Worked questions on a nanobody against a Helicobacter protein

The target is a protein from Helicobacter related to the succinyl-CoA synthetase alpha subunit, possibly one domain of it.

Target sequence: MDFDIEHGDHSTTELILQYKYLAIVGLSPDPSRESHRVAAYLQEQGYHITPVYPDDSKPILGQKVYKTLSAALQDKHKRGETIFVVVVFRKPEAVLEVAKEMLQNDPIPLVFWMQLGIKNAEAKALLEAKGVVVVEDKCMLVEHQKLF

Starting nanobody, numbered sequentially along the chain: QVQLQESGGGLVQAGGSLRLSCAASGSIFILNAMGWYRQAPGKEREFVAGIYSTGSTDYADSVKGRFTISRDNAKNTVYLQMNSLKPEDTAVYYCAVFNPAGVRSPGKVWDNPDYWGQGTQVTVSS

Predicted starting complex, target first:
């Protein structure tokens, strides 16, 4: 990704981290899981976390859980809390279906962030063809800490 | 600095078509949106159409079905195809750019562009 240096030097990661409303796909209710620890950290740092997880019977990190990404994006958009950054904690083989689901929404989120150990070339190509910024194989907690 | 140059305005008969272009130059944030606004004499500037870097679009109700916004990311250019033009579409049309990352309030994505063009006159005669 190329950056313009109009208002100082900013990396793509720095610009993404300015978006405080996040949908987190695969956010486990289990505090011992990496997805939960990363989400908890970001919430402590002032981020608004929207969990997407199959079991929506109880809140995760005090937040309403949505069973699907589309349900989360649509409800938050209706409430004026439009989510432009989607963070994915799913097995690489499951990523493509999340990407396809994201692209069915209006507006389409601007960023698709695959967490550490997660890559999917087909999903990346599909999303980038639509102008989505794709991050692969990076931990958002780690990237946030590098900026302190 | 972002610089916006509109073109394509002019005089057209009712029922006709025009295509506006807006070329953006200078330093543009990768995560941007671009839009068209218009201001008729004696009226406030109003939103017409907007497009995100992902191609998602929004339209004012008054132009839905008649106007189409599109963009060419390689040229940093946004277009407004205006069909079935009416005298009521007469206005100065402005191109604008904004960074949606700054949106924290409900429903306000298109309210606060960061940069404006100089405007291009569109006049629709009956």
């Amino acid at each position: 990704m190329d950056f313009d240096i109009e208002h100082g030097d900013h990396s793509t990661t720095e610009l993404i981290l300015q978006y405080k409303y996040l949908a987190i796909v695969g956010l486990s209710p289990d505090p011992s899981r990496e997805s939960h620890r990363v989400a908890a950290y970001l919430q402590e740092q002032g981020y608004h976390i929207t969990p997407v997880y199959p079991d929506d019977s109880k809140p995760i990190l005090g937040q309403k859980v949505y069973k699907t990404l589309s349900a989360a994006l649509q409800d938050k958009h209706k409430r004026g809390e439009t989510i432009f950054v989607v963070v994915v904690f799913r097995k690489p083989e499951a990523v493509l279906e999340v990407a396809k689901e994201m692209l069915q929404n209006d507006p389409i989120p601007l960023v698709f962030w695959m967490q550490l150990g997660i890559k999917n070339a087909e999903a990346k190509a599909l999303l980038e063809a639509k102008g989505v910024v794709v991050v692969e194989d990076k931990c958002m907690l780690v990237e946030h800490q590098k900026l302190f | 600095q972002v610089q916006l140059q509109e073109s394509g305005g002019g005089l057209v008969q009712a029922g006709g078509s025009l295509r506006l272009s807006c070329a953006a130059s200078g330093s543009i944030f990768i995560l941007n949106a671009m839009g068209w606004y218009r201001q008729a004499p004696g009226k406030e500037r109003e939103f017409v159409a907007g497009i995100y870097s992902t191609g998602s679009t929004d339209y004012a109700d008054s132009v839905k079905g008649r106007f189409t916004i599109s963009r060419d990311n390689a040229k940093n250019t946004v277009y407004l195809q205006m069909n079935s033009l009416k005298p009521e579409d007469t206005a100065v049309y402005y191109c604008a750019v904004f960074n949606p990352a700054g949106v924290r309030s409900p429903g306000k994505v298109w309210d606060n562009p960061d940069y404006w063009g100089q405007g291009t006159q569109v006049t629709v005669s009956s």

Every structure and every effect on binding described here is computed from models, and none has been tested in the laboratory.

Q: The starting design is the first incumbent. The first candidate changes T to N at position 54, in CDR2. How does it compare?

A: T to N at position 54 is strongly disfavored by the calculation, so the incumbent stays. The binder's T54 rests against the target's I108, L110 and V132. With N54, the model no longer settles on a reliable placement of the nanobody. Perhaps asparagine's polar amide suits this largely greasy spot less well than threonine's methyl and hydroxyl.

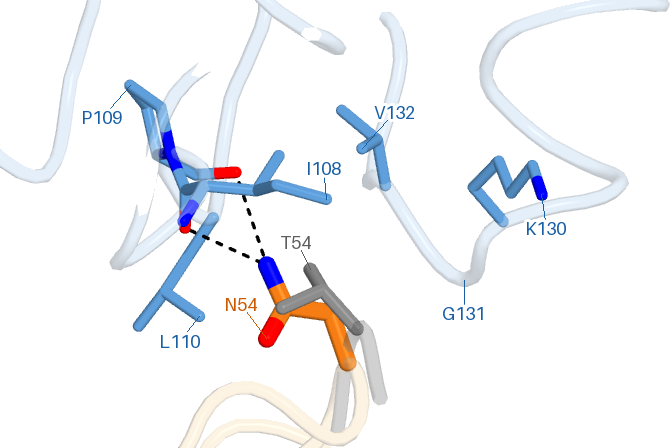
T to N at position 54, with the old side chain in gray, the new one in orange and target residues I108, P109, L110, K130, G131 and V132 in blue. Only one of the repeated predictions is pictured each time, with dashes for its possible hydrogen bonds; the discussion ignores those that don't recur across predictions.

Q: The next candidate alters the neighboring CDR2 residue, S to A at position 53. What does the calculation say?

A: This substitution is expected to hurt badly, and the incumbent is kept. S53 only grazes the target's L110, K130 and G131, yet with A53 the predicted placement becomes unreliable. Alanine lacks serine's hydroxyl, but such light contacts don't explain so large a drop.

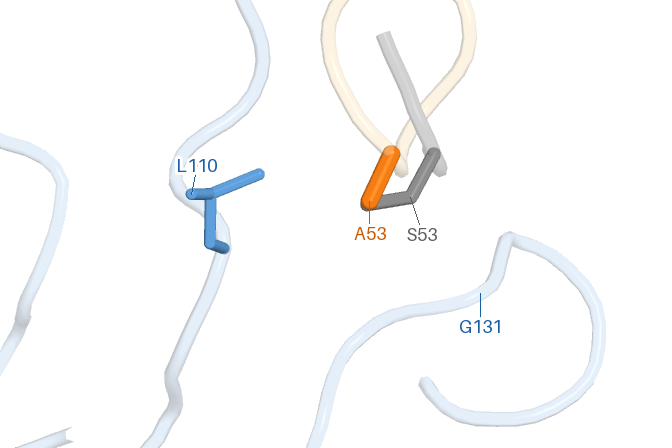
S to A at position 53, shown with target residues L110 and G131.

Q: Still in CDR2, a candidate replaces Y with N at position 52. Is it superior or inferior?

A: Y to N at position 52 is far inferior by the score, and the incumbent stands. Y52 lies against F84 and P107 of the target, and no dependable placement remains with N52. A likely reason is the lost aromatic ring, whose broad face suits a phenylalanine and a proline better than a small polar amide does.

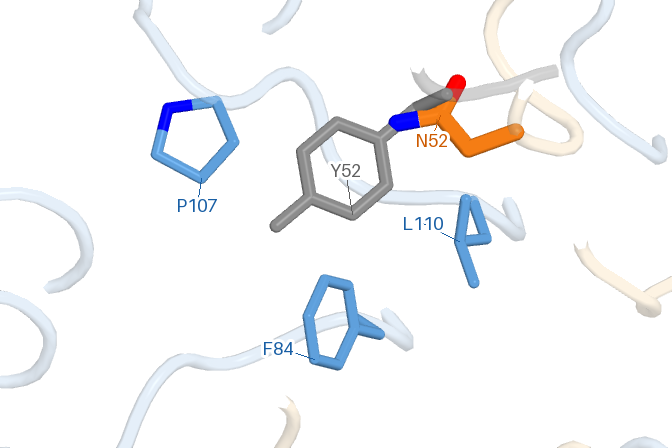
Y to N at position 52, shown with target residues F84, P107 and L110.

Q: Position 54 comes up again, this time T to S. Serine keeps the hydroxyl and drops the methyl. What follows?

A: The calculation strongly disfavors T to S at position 54, leaving the incumbent in place. T54 touches I108, L110 and V132, while S54 gives no trustworthy placement. The missing methyl may matter, since it is the greasy part of threonine and all three neighbors are greasy.

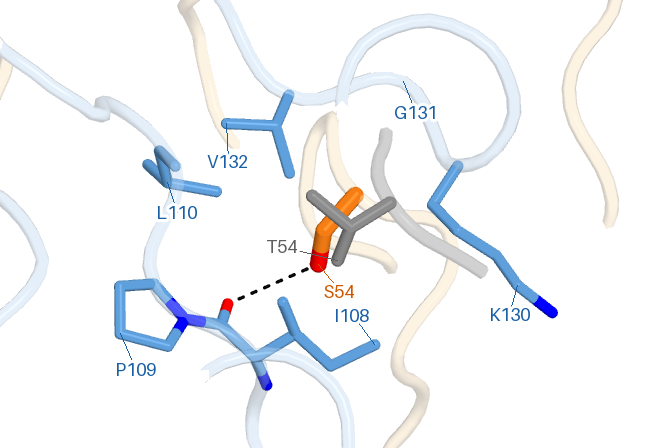
T to S at position 54, shown with target residues I108, P109, L110, K130, G131 and V132.

Q: Moving to CDR1, a candidate puts V in place of S at position 27. How does it fare?

A: S to V at position 27 is expected to hurt severely, so the incumbent is retained. S27 makes only slight contact with the target's I5 and E6, and the model finds no secure placement with V27. The contacts don't account for this result.

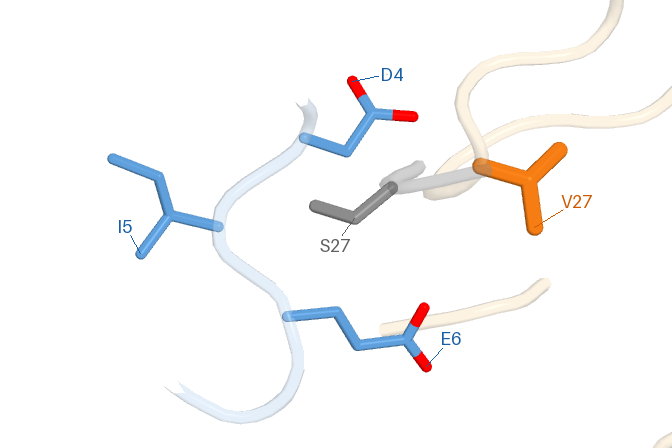
S to V at position 27, with the variant laid onto the earlier design's pose and target residues D4, I5 and E6 shown.

Q: Back at position 53, what happens with S to L, a larger and greasier side chain?

A: By the score, this candidate is far inferior, and the incumbent is unchanged. S53 merely brushes L110, K130 and G131, and L53 leaves the nanobody without a reliable predicted placement. Leucine is bulkier than serine and has no hydroxyl, but the contacts can't say which difference matters.

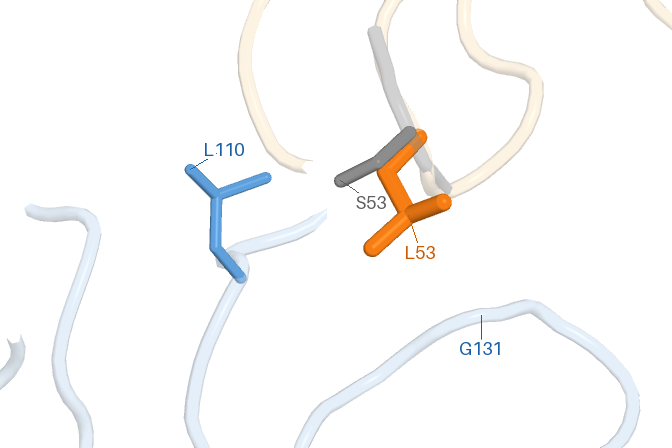
S to L at position 53, with the variant laid onto the earlier design's pose and target residues L110 and G131 shown.

Q: Valine is close to threonine in size, with a methyl where the hydroxyl was. What does T to V at position 54 do?

A: T to V at position 54 is strongly disfavored by the calculation, and the incumbent remains. Valine could in principle still meet I108, L110 and V132, yet the model loses its dependable placement. The hydroxyl may therefore matter too, although no hydrogen bond is recorded for T54, so the contacts leave this unexplained.

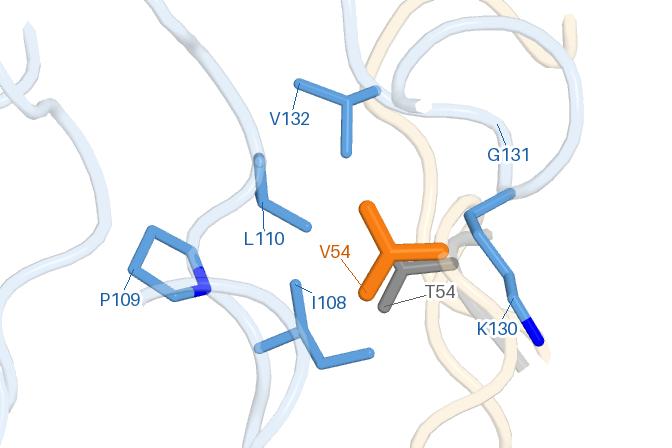
T to V at position 54, shown with target residues I108, P109, L110, K130, G131 and V132.

Q: What if position 54 goes from T to W, the largest natural side chain?

A: The substitution is expected to do great harm, and the incumbent is kept. In place of T54's contacts with I108, L110 and V132, the model offers no placement worth trusting. Tryptophan's size is a plausible cause, because it needs far more room than threonine.

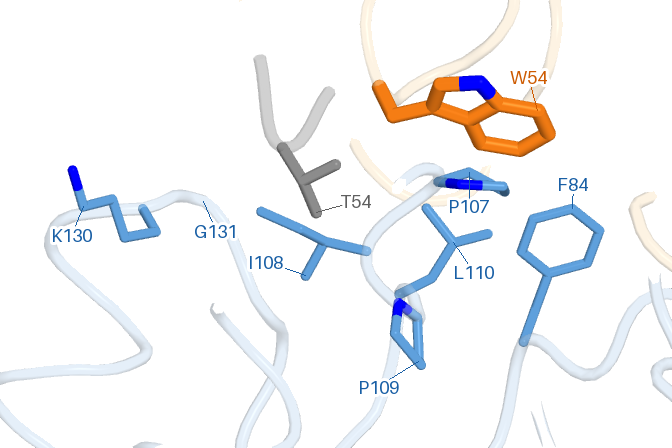
T to W at position 54, shown with target residues F84, P107, I108, P109, L110, K130 and G131.

Q: Tyrosine is also aromatic, but it carries a hydroxyl. How does T to Y at position 54 rank?

A: It ranks far inferior by the score, so the incumbent holds. T54's contacts with I108, L110 and V132 give way to an uncertain placement. Having a hydroxyl is evidently not enough here, and the much larger ring may be hard to fit.

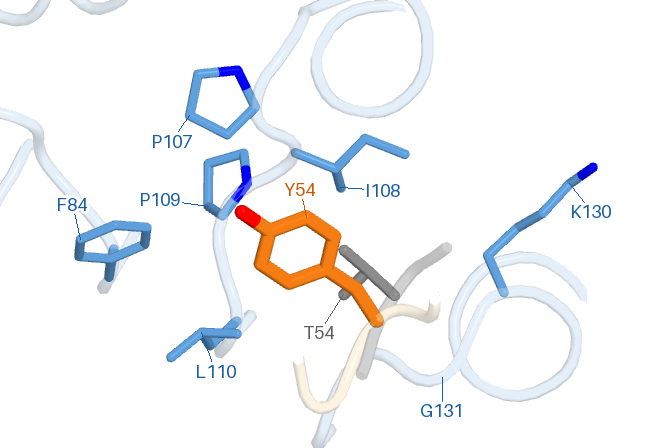
T to Y at position 54, shown with target residues F84, P107, I108, P109, L110, K130 and G131.

Q: In CDR3, a candidate changes P to Y at position 106. Does the calculation favor it?

A: P to Y at position 106 is favored by the calculation and becomes the new incumbent. P106 sits against the target's G80, whereas Y106 only lightly touches H77 and G80. The whole pose shifts: the S53 side chain gains a hydrogen bond to the backbone of G131, and I30 loses its contact with V133. The benefit may come from that shift more than from the tyrosine's own contacts.

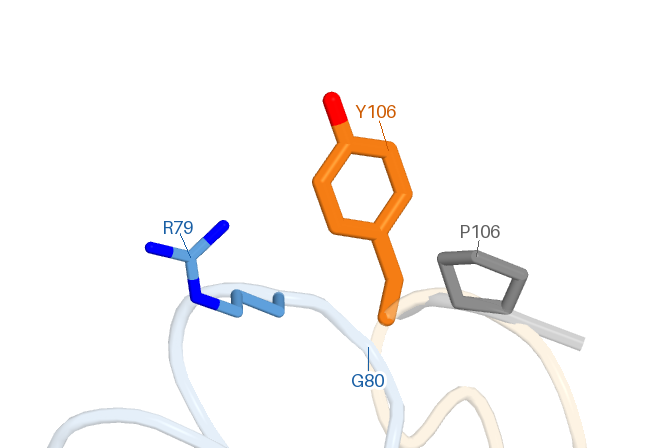
P to Y at position 106, shown with target residues R79 and G80.

Q: With Y106 now in the incumbent, T to Y at position 54 is tried again. Does the new background change the answer?

A: No, the substitution is again strongly disfavored by the calculation, and the Y106 incumbent stays. T54 still meets I108, L110 and V132 in this pose, and Y54 again leaves no reliable placement. Tyrosine's bulk remains a reasonable suspect.

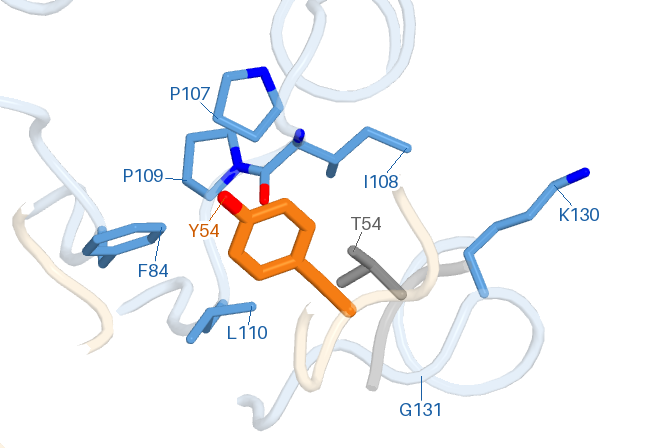
T to Y at position 54 in the Y106 background, with the variant laid onto the earlier design's pose and target residues F84, P107, I108, P109, L110, K130 and G131 shown.

Q: In CDR1, a candidate swaps F for N at position 29. Is this expected to help or hurt?

A: F to N at position 29 is expected to help, and it joins Y106 in the new incumbent. In the shifted pose F29 lies against the target's T12 and L15, and N29 keeps only L15. Nearby, L31 gives up contacts with Y19 and L110. Contacts are lost on balance, so they don't explain the gain.

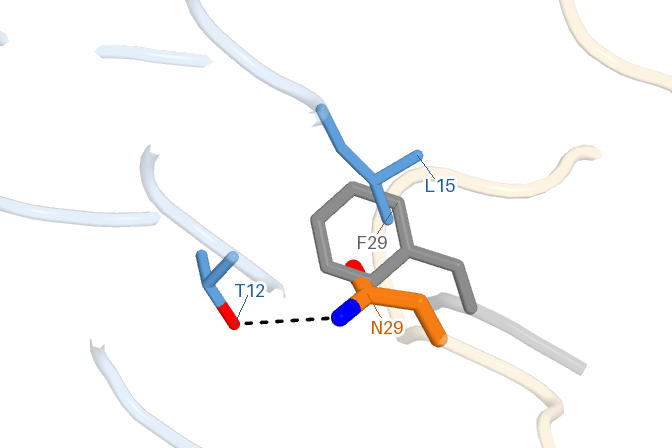
F to N at position 29, shown with target residues T12 and L15.

Q: Position 106 is revisited, now from Y to T. What is the verdict?

A: Y to T at position 106 is superior by the score and is carried forward with N29. Y106 packs against G80 and shares a backbone-to-backbone hydrogen bond with it. T106 instead packs against H77 and forms hydrogen bonds to H77 and T82. A small polar side chain probably suits these polar neighbors.

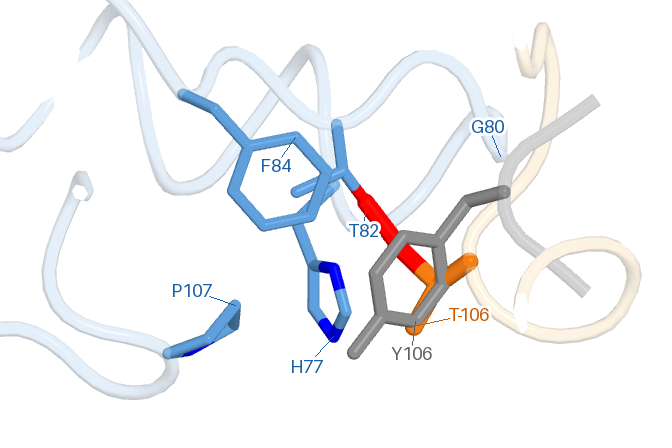
Y to T at position 106, shown with target residues H77, G80, T82, F84 and P107.

Q: Position 53 returns with S to M, a long, flexible and greasy side chain. How does it compare?

A: S to M at position 53 is disfavored by the calculation, though less severely than the earlier changes here, and the incumbent stays. S53's side chain hydrogen-bonds to the backbone of G131, while M53 only skims L110, K130, G131 and V133. New contacts from I30 to H7 and from L31 to V111 don't make up the difference. Methionine's greasy chain is a poor substitute for a hydroxyl in hydrogen bonding, which may be the cost.

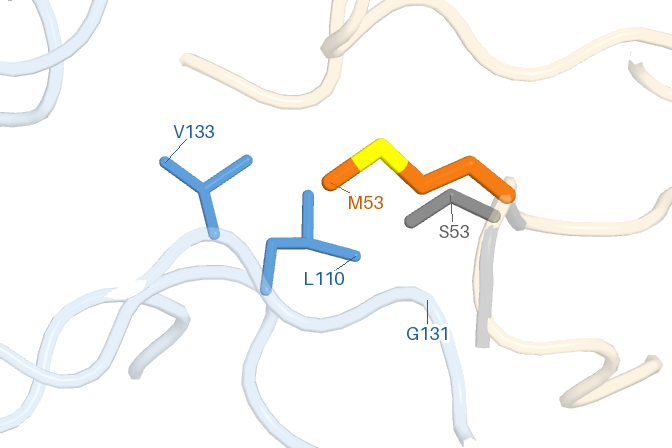
S to M at position 53, shown with target residues L110, G131 and V133.

Q: In CDR3, a candidate changes G to P at position 102. Where does it land?

A: G to P at position 102 is inferior by the score, so the incumbent is kept. G102 barely reaches Q18, while P102 packs against Y19. N29 gains a hydrogen bond to T12, and the backbone of P100 gains one to Y19. Against that, P100 loses F84 and L110, and V109 loses F84. Proline's rigidity may reshape the loop at the expense of those greasy contacts.

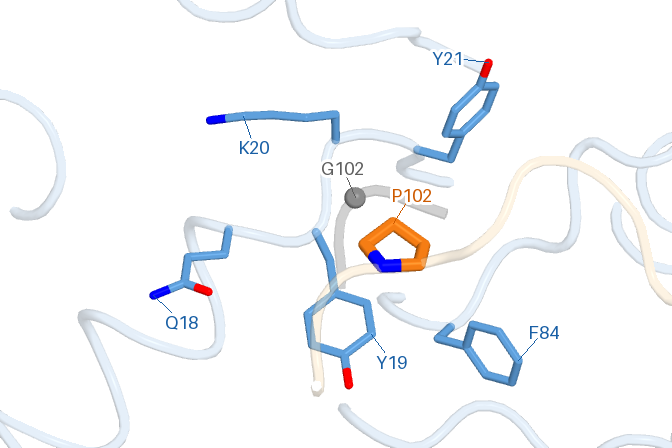
G to P at position 102, shown with target residues Q18, Y19, K20, Y21 and F84.

The best design overall is the incumbent carrying N29 and T106, which is far superior to the start by the score. Its sequence is: QVQLQESGGGLVQAGGSLRLSCAASGSINILNAMGWYRQAPGKEREFVAGIYSTGSTDYADSVKGRFTISRDNAKNTVYLQMNSLKPEDTAVYYCAVFNPAGVRSTGKVWDNPDYWGQGTQVTVSS

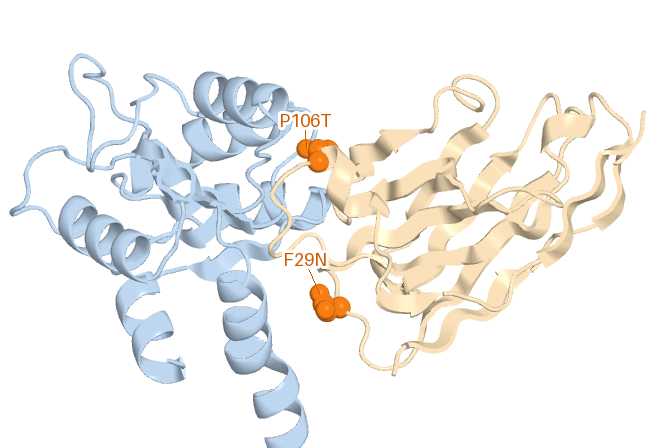
The whole final complex, with the target in pale blue, the binder in pale orange and the side chains that differ from the start as orange spheres.

What does this target want from a binder? The predictions favor a CDR2 that stays as it began. Position 52 wants an aromatic ring against F84, P107 and L110; asparagine, the only alternative tried, fails. Position 54 wants threonine itself beside I108, L110 and V132, since smaller, similar-sized and larger replacements all fall far behind. Position 53 wants serine, whose side chain reaches the backbone of G131 in the final pose; alanine, leucine and methionine all lose ground. S56, never varied, packs on P107 and hydrogen-bonds to the backbone of I108, so it seems wise to keep it.

In CDR3, position 106 favors a small polar side chain that can hydrogen-bond to H77 and T82. Threonine beats tyrosine there, and tyrosine beats the original proline. P100 and V109 supply greasy contacts around F84, and a proline at position 102 is best avoided. In CDR1, asparagine is favored over phenylalanine at position 29, for reasons the contacts don't show, and valine at position 27 should be avoided. L31, also untested, packs on L15, Y19 and V133, which suggests keeping it greasy.